User: How does this minibinder sit on its target, the large ribosomal subunit protein uL24 from Bacillota?

Target: MNIKKNDTVVVLSGKDKGKKGKVLESMPASGKLVIEGINVATCHVKPKKQGEEGGIISREIPIYASKVMLVCPKCGKATRHAVKLADGKKARVCKKCGQEI

Starting binder: SELEEIIDIQMERAFAELFFFRERLEPSPEELRARFVVILRRRLRAYMSERELDEMARSFTPQDLVDILEVFEIAGMFDEYR

Structure prediction before any mutation:
Amino acid sequence: MNIKKNDTVVVLSGKDKGKKGKVLESMPASGKLVIEGINVATCHVKPKKQGEEGGIISREIPIYASKVMLVCPKCGKATRHAVKLADGKKARVCKKCGQEI
Amino acid sequence: SELEEIIDIQMERAFAELFFFRERLEPSPEELRARFVVILRRRLRAYMSERELDEMARSFTPQDLVDILEVFEIAGMFDEYR
């Protein structure tokens, strides 16, 4: 997964097209992301464990990572990143400004 | 994990393949989605169940694909691919 927790992304399509948000969780096995304020739905929720309240809540529903694009924290543009080796480790580099993300 | 990395790579390749299909043939949105479903099944069948593939394929509308590929074009997403 090229997009990680705490990255800022912009939504490319759907009801949230053009919105930016911080990635709260990446779900690489399904190729999905949970993004703060994005794909929010009103749900009837059963308690998952004793002590949790069910009811009507809003929560961010996972969306496919292919429906968002990374926003570079340095230049602020929606961008593709390149992988670059730095000191034997892979680093994500913004293709627009060239800085490490 | 290694499986998750493989799926990420195949998704990128699927969109690259779809992008160049769009560039060459200028398909309708419905044709674009129909091709996307074929590409997804071909590339991911070894790594995802039929149920998972069907769910993913249904989540992308024709308009979603049009919008996504427009942004990928503007951003130069696949410029270095060729």
């Amino acid at each position: 997964m090229n997009i990680k927790k705490n990255d800022t992304v912009v939504v490319l399509s759907g009801k949230d097209k053009g919105k930016k948000g911080k990635v709260l969780e990446s779900m690489p096995a399904s190729g999905k992301l949970v993004i703060e304020g994005i794909n929010v739905a009103t749900c009837h929720v059963k308690p998952k464990k004793q002590g949790e309240e069910g009811g009507i809540i809003s929560r961010e529903i996972p969306i496919y990572a292919s429906k968002v694009m990374l926003v570079c924290p340095k230049c602020g543009k929606a961008t593709r990143h390149a992988v670059k080796l730095a000191d034997g480790k892979k680093a994500r580099v913004c293709k627009k400004c060239g800085q490490e993300i | 994990s290694e499986l998750e990395e493989i799926i990420d790579i195949q998704m990128e390749r699927a969109f690259a393949e779809l992008f160049f299909f769009r560039e060459r043939l200028e398909p309708s949105p419905e044709e674009l989605r129909a091709r996307f479903v074929v590409i997804l099944r071909r590339r991911l069948r070894a790594y995802m169940s039929e149920r998972e593939l069907d769910e993913m394929a249904r989540s992308f509308t024709p308009q979603d694909l049009v919008d996504i590929l427009e942004v990928f074009e503007i951003a130069g997403m696949f410029d270095e691919y060729r």

Reply: Binder helix 4 lays I68, V71, F72 and A75 across the target's hydrophobic L12 and M69, while its D64 and D67 form salt bridges with target K67 and K17. Helix 1 meets target M1, P28 and S66, helix 3 rests on target Y64, and helix 5 reaches target R80 and K95. All structures and outcomes here are computed predictions, plausible but untested by experiment.

Each candidate alters the template, meaning the best binder so far.

User: What does M to I at position 77 do?

Reply: M77, in helix 5, lies against target R80 and hydrogen bonds to it through the backbone. Predicted binding is about the same, so the template stays. The candidate's placement is too uncertain to say what isoleucine touches.

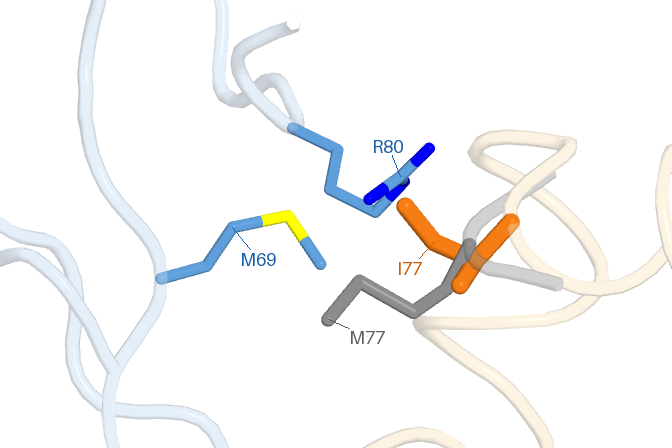
M to I at position 77 near target M69 and R80, with the old side chain gray, the new one orange and target residues blue. Only one of the repeated predictions is pictured each time, with dashes for its possible hydrogen bonds; the text follows the consensus of the predictions, so the two can differ.

User: And M to Q at position 56?

Reply: M56, in helix 3, rests on target Y64. The change is predicted to destabilize the complex. No reliable pose emerges, but a polar amide may suit the aromatic ring less well than methionine does.

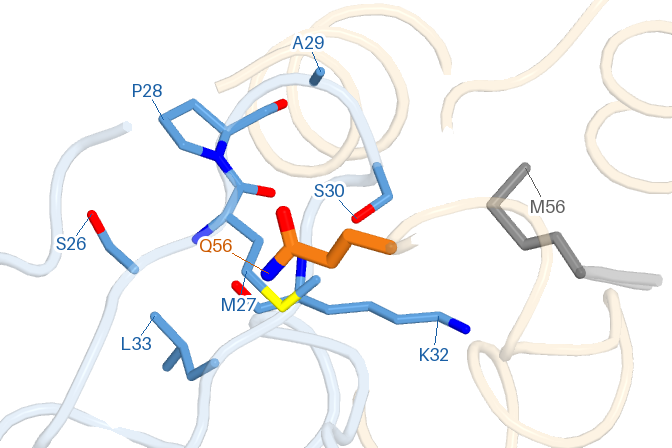
M to Q at position 56, laid onto the template's pose, with target residues including M27, P28 and A29.

User: What about M to Y at position 56?

Reply: This replaces the same contact with target Y64, and predicted binding is weaker, again with an uncertain pose. Since both an amide and a ring fall short, the site may prefer a flexible, nonpolar side chain.

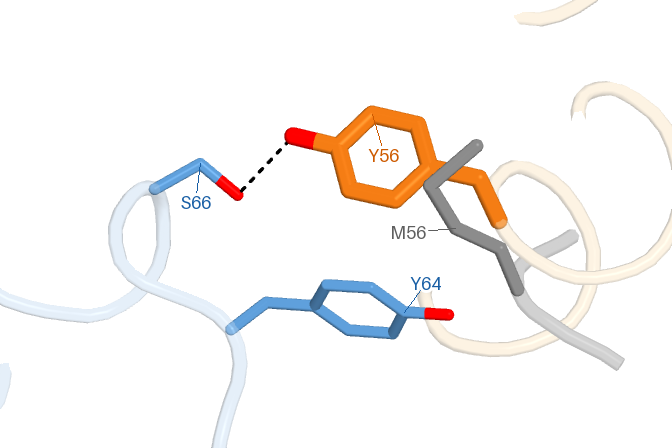
M to Y at position 56, with target Y64 and S66.

User: How does D to R at position 67 fare?

Reply: D67, in helix 4, touches target S13 and pairs with target K17. Arginine is predicted to destabilize the complex. Its placement is unresolved, though reversing the charge beside a lysine probably turns attraction into repulsion.

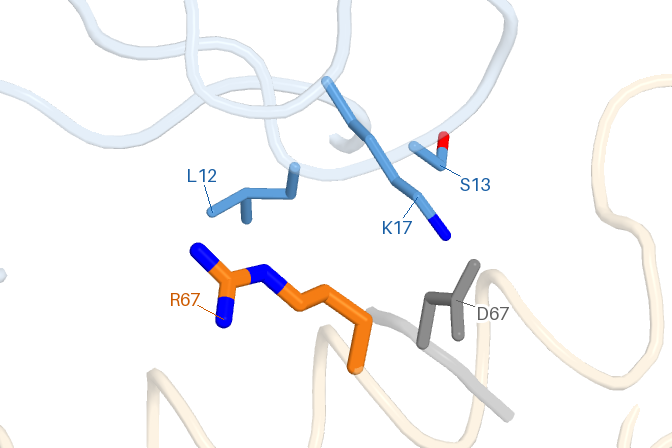
D to R at position 67, with target L12, S13 and K17.

User: What happens with V to F at position 71?

Reply: V71, in helix 4, sits on target L12 and M69. Predicted binding is stronger, and this candidate becomes the template. Phenylalanine keeps both contacts and also reaches target V10 and A78, probably covering hydrophobic surface that valine is too short to bury.

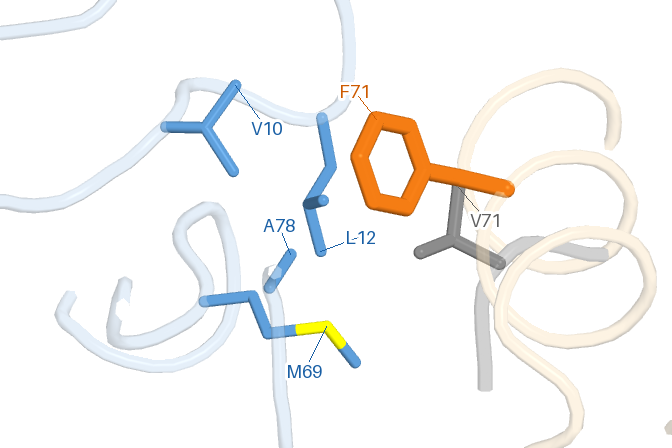
V to F at position 71, with target V10, L12, M69 and A78.

User: And D to Y at position 64?

Reply: D64, in helix 4, hydrogen bonds to target S13 and forms a salt bridge with target K67. The change is predicted to destabilize the complex greatly. There is no dependable pose, but a bulky, neutral ring cannot supply the salt bridge and may fit this polar spot poorly.

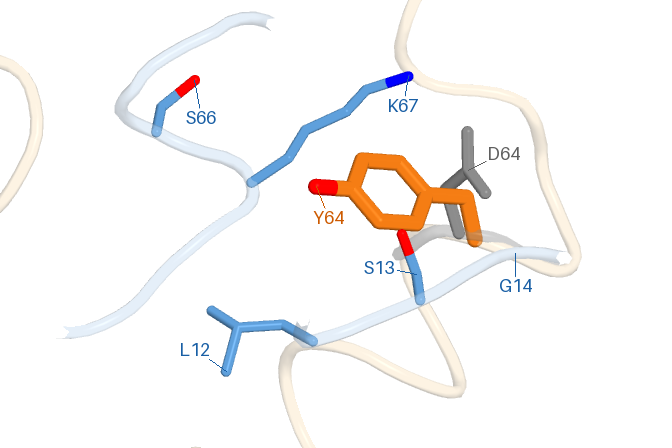
D to Y at position 64, laid onto the template's pose, with target residues including S13 and K67.

User: What about F to R at position 72?

Reply: F72, in helix 4, lies on target L12 and M69. Arginine is predicted to stabilize the complex and joins the template. It only grazes target L12, S66 and M69, while binder F71 loses contact with target M69 and A78, so the contacts do not explain the gain.

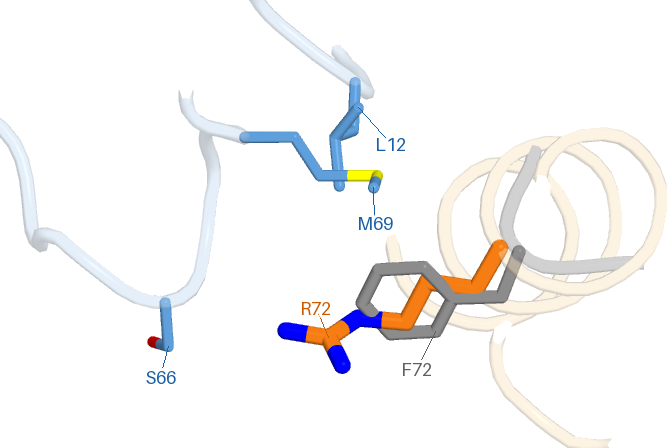
F to R at position 72, with target L12, S66 and M69.

User: What does D to N at position 67 do?

Reply: D67 still touches target S13 and pairs with target K17. Predicted binding is much weaker. Asparagine hydrogen bonds to both residues, but the salt bridge is gone, and binder E12 stops packing against target R80. Because the two side chains are so alike in shape, the missing charge is the likely cause.

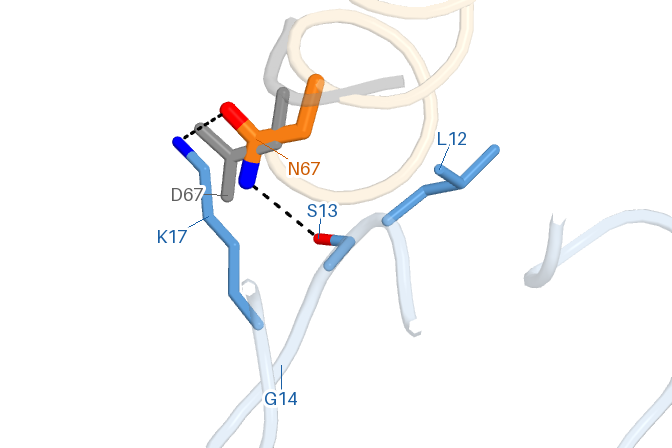
D to N at position 67, with target L12, S13, G14 and K17.

User: And E to M at position 4?

Reply: E4, in helix 1, touches target P28 and hydrogen bonds to the backbone of target M1. Predicted binding hardly moves, and the template stays. Methionine keeps the proline contact without the hydrogen bond, suggesting that bond matters little. Binder E12 again loses its packing against target R80.

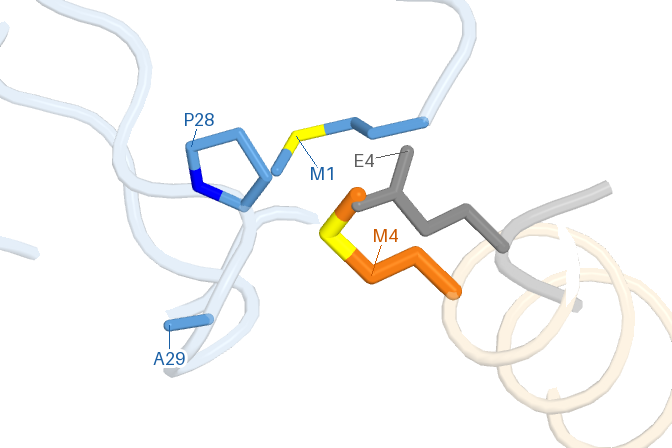
E to M at position 4, with target M1, P28 and A29.

User: What if I to E at position 9, E to I at position 12 and M to E at position 77 come together?

Reply: In helix 1, I9 has no lasting target contact, while E12 lies against target R80 and forms a salt bridge with it. M77 touches target M69 and R80. Together the changes are predicted to stabilize the complex greatly, and all three enter the template.

Binder E9 takes over the salt bridge to target R80, I12 packs against that arginine, and E77 only brushes its old partners. Binder Y81 gains a hydrogen bond to target R80, and binder R72 settles onto target L12 and bonds to the backbone of target S66. Surrounding the target's arginine with both polar and nonpolar partners may help, but no single change can be credited.

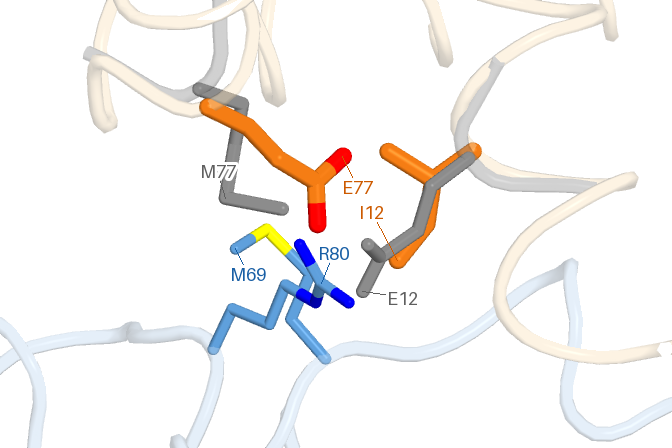
M to E at position 77 and E to I at position 12, with target M69 and R80.

User: How about E to A at position 4 with A to E at position 75?

Reply: E4 touches target M1 and P28. A75, in helix 4, sits on target M69, and its backbone hydrogen bonds to target K96. Predicted binding is stronger, so both changes carry forward.

A4 keeps only the contact with target M1. E75 retains alanine's contacts, reaches target A78 and adds a salt bridge with target K96, while binder M11 now meets target S66. The new charge pair is a plausible reason, although this candidate does not separate the two changes.

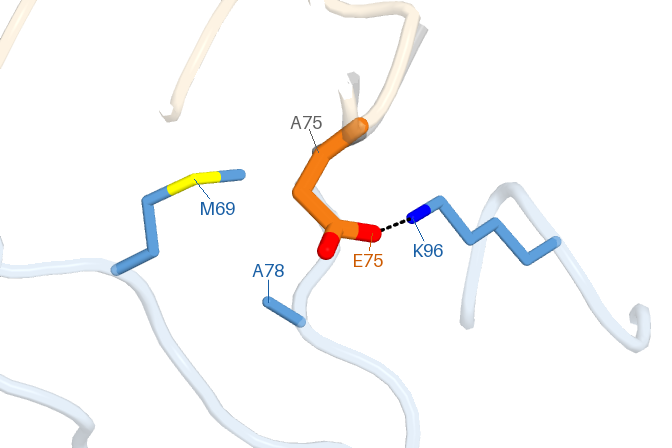
A to E at position 75, with target M69, A78 and K96.

User: What does D to W at position 8 do?

Reply: D8, in helix 1, hydrogen bonds to both the side chain and the backbone of target N2. Tryptophan is predicted to destabilize the complex. It spreads over target M1, I3, A65 and S66, and binder A4 gains a backbone hydrogen bond with target M1, but these apparently do not repay the loss of aspartate's bonds.

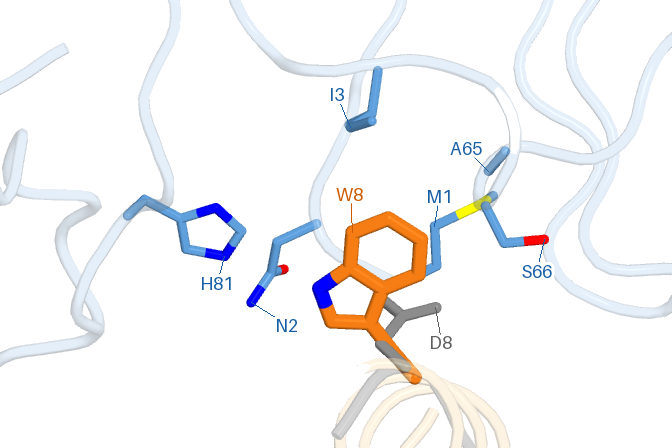
D to W at position 8, with target residues including M1, N2, I3, A65 and S66.

User: And E to W at position 70?

Reply: E70, in helix 4, only skims target K17. Predicted binding is weaker. Tryptophan finds no steady partner, and binder D8 loses its bond to the backbone of target N2. Removing a negative charge near a lysine may contribute, though the local contacts explain little.

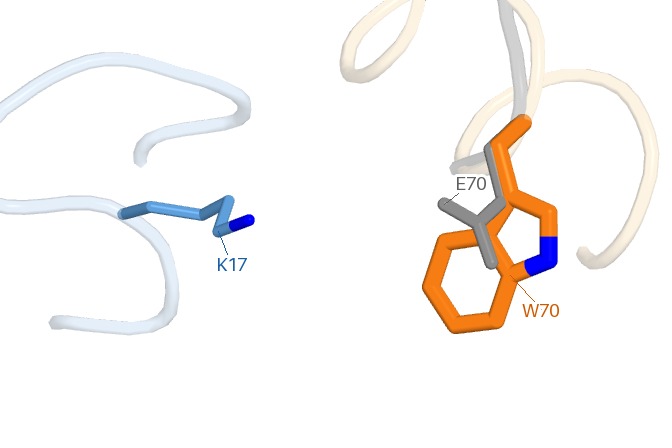
E to W at position 70, with target K17.

User: What about E to S at position 80?

Reply: Binder E80, in helix 5, forms salt bridges with target R80 and K95. Predicted binding is essentially unchanged, and the template stays. Serine makes no lasting contact, so those bridges seem dispensable, perhaps because water competes for them near the end of the chain.

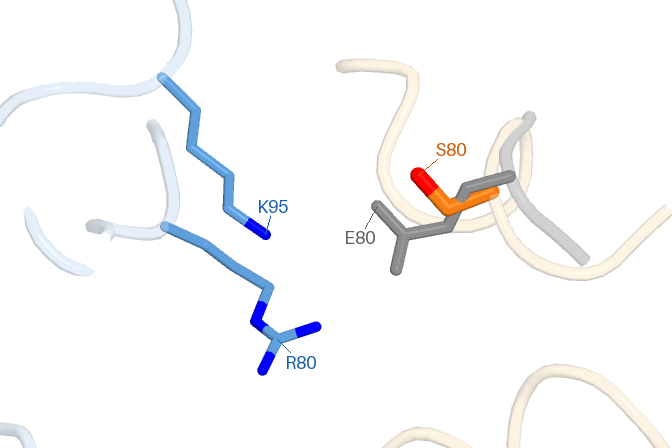
E to S at position 80, with target R80 and K95.

User: How do A to I at position 4 and R to F at position 72 fare together?

Reply: A4 touches target M1. R72 now lies on target L12 and M69 and hydrogen bonds to the backbone of target S66 and V68. The pair is predicted to destabilize the complex severely, and no trustworthy pose results. Phenylalanine cannot make arginine's hydrogen bonds, which is a likely cost, but isoleucine may share the blame.

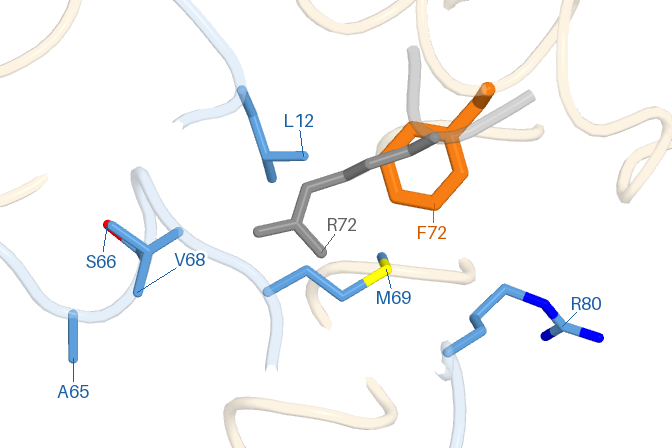
R to F at position 72, with target residues including L12, S66, V68 and M69.

User: And E to L at position 75?

Reply: E75 touches target M69 and A78 and holds target K96 through a salt bridge and a backbone hydrogen bond. Predicted binding is far weaker. Leucine keeps all of these except the salt bridge, which suggests the charge matters.

Wider shifts may also count. Binder F71 loses target V10 and M69, and binder R72 loses its bond to target V68. New links from binder E5 to target K90 and from binder M56 to target Y64 do not compensate.

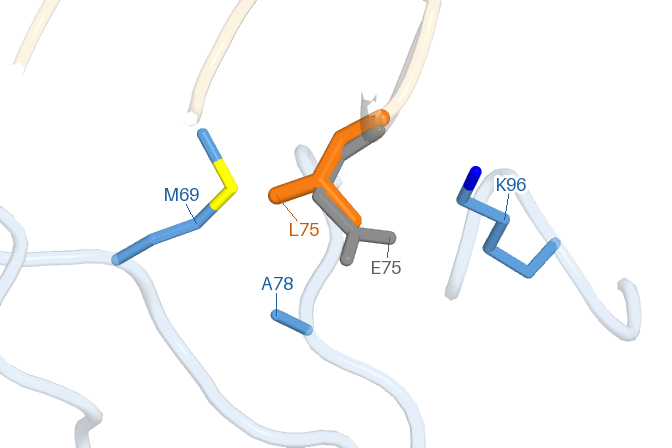
E to L at position 75, with target M69, A78 and K96.

User: What about D to Q at position 8, D to Q at position 64 and F to L at position 71?

Reply: D8 bonds to target N2, D64 engages target S13 and K67, and F71 covers target V10, L12 and M69. The combination is predicted to destabilize the complex greatly.

Q8 still bonds to target N2, but no longer to its backbone. Q64 loses the hydrogen bond to target S13 and trades the salt bridge for a hydrogen bond to target K67. L71 touches target L12 and K17, leaving V10 and M69. Each loss could contribute, and their shares are unknown.

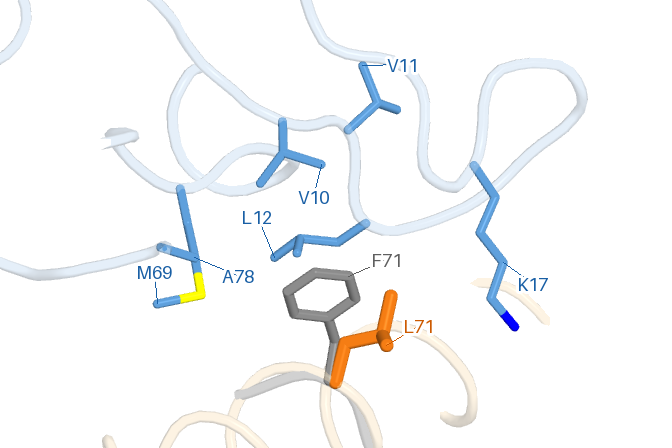
F to L at position 71, with target residues including V10, L12, K17 and M69.

User: And D to S at position 67, F to V at position 71 and E to L at position 77?

Reply: D67 touches target S13 and pairs with target K17, F71 covers the hydrophobic patch, and E77 rests on target R80. Predicted binding is much weaker. The pose is uncertain, but losing the charge at 67 and the ring at 71 would fit the earlier single changes there. The effect of L77 cannot be separated.

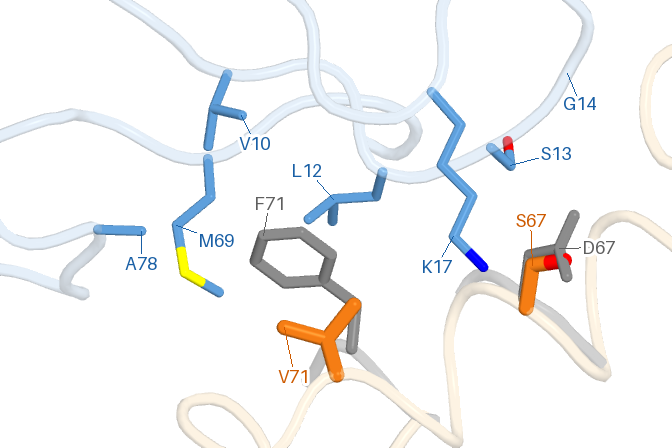
D to S at position 67 and F to V at position 71, with target residues including V10, L12, S13, K17 and M69.

User: What happens with D to W at position 8 plus D to N at position 67?

Reply: D8 bonds to target N2, and D67 meets target S13 and K17. Predicted binding is weaker. W8 lies on target M1, A65 and S66, binder A4 gains a backbone bond with target M1, and N67 hydrogen bonds to target S13 and K17 without a salt bridge. The lost aspartate interactions probably account for the drop. It is smaller than for N67 alone on an earlier template, so these costs may not simply add.

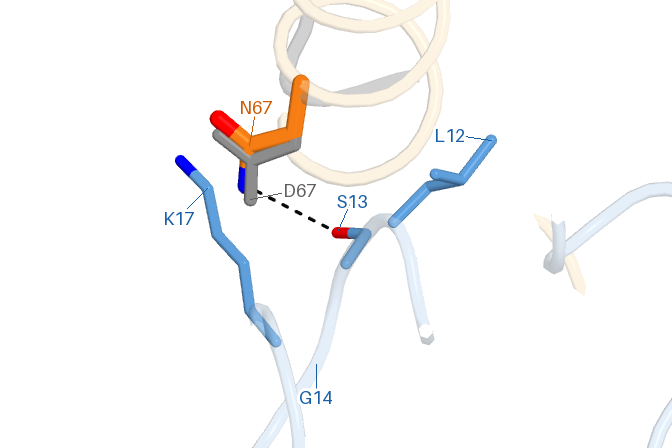
D to N at position 67, with target L12, S13, G14 and K17.

User: Which design comes out best overall?

Reply: It is the template carrying A4, E9, I12, F71, R72, E75 and E77. Its predicted binding is far stronger than the starting design's, and its interface is modelled with confidence.

Best binder: SELAEIIDEQMIRAFAELFFFRERLEPSPEELRARFVVILRRRLRAYMSERELDEMARSFTPQDLVDILEFREIEGEFDEYR

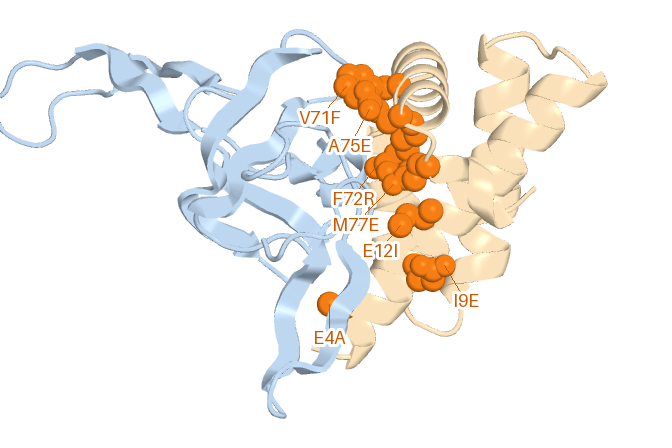
The whole final complex, with the target pale blue, the binder pale orange and side chains that differ from the start as orange spheres.

User: So what does this target want from a binder?

Reply: The predictions favor a helix 4 with a hydrophobic center and acidic flanks. Binder I68 and a large aromatic side chain at 71 cover the target's V10, L12 and M69 patch. Binder D64, D67 and E75 pair with target K67, K17 and K96, respectively. At 72, arginine is favored over phenylalanine, probably because it can both lie on the patch and bond to the target's backbone.

Around that core, the predictions favor aspartate at 8 for target N2 and methionine at 56 for target Y64. Binder E9, I12 and E77 are favored as a group around target R80. Positions 4 and 80 look more tolerant, and 77 accepts isoleucine in the starting design.

They argue against removing the negative charge at 64, 67 or 75, even when the replacement keeps similar contacts. They also disfavor shrinking the side chain at 71, putting glutamine or tyrosine at 56, and placing tryptophan at 8 or 70.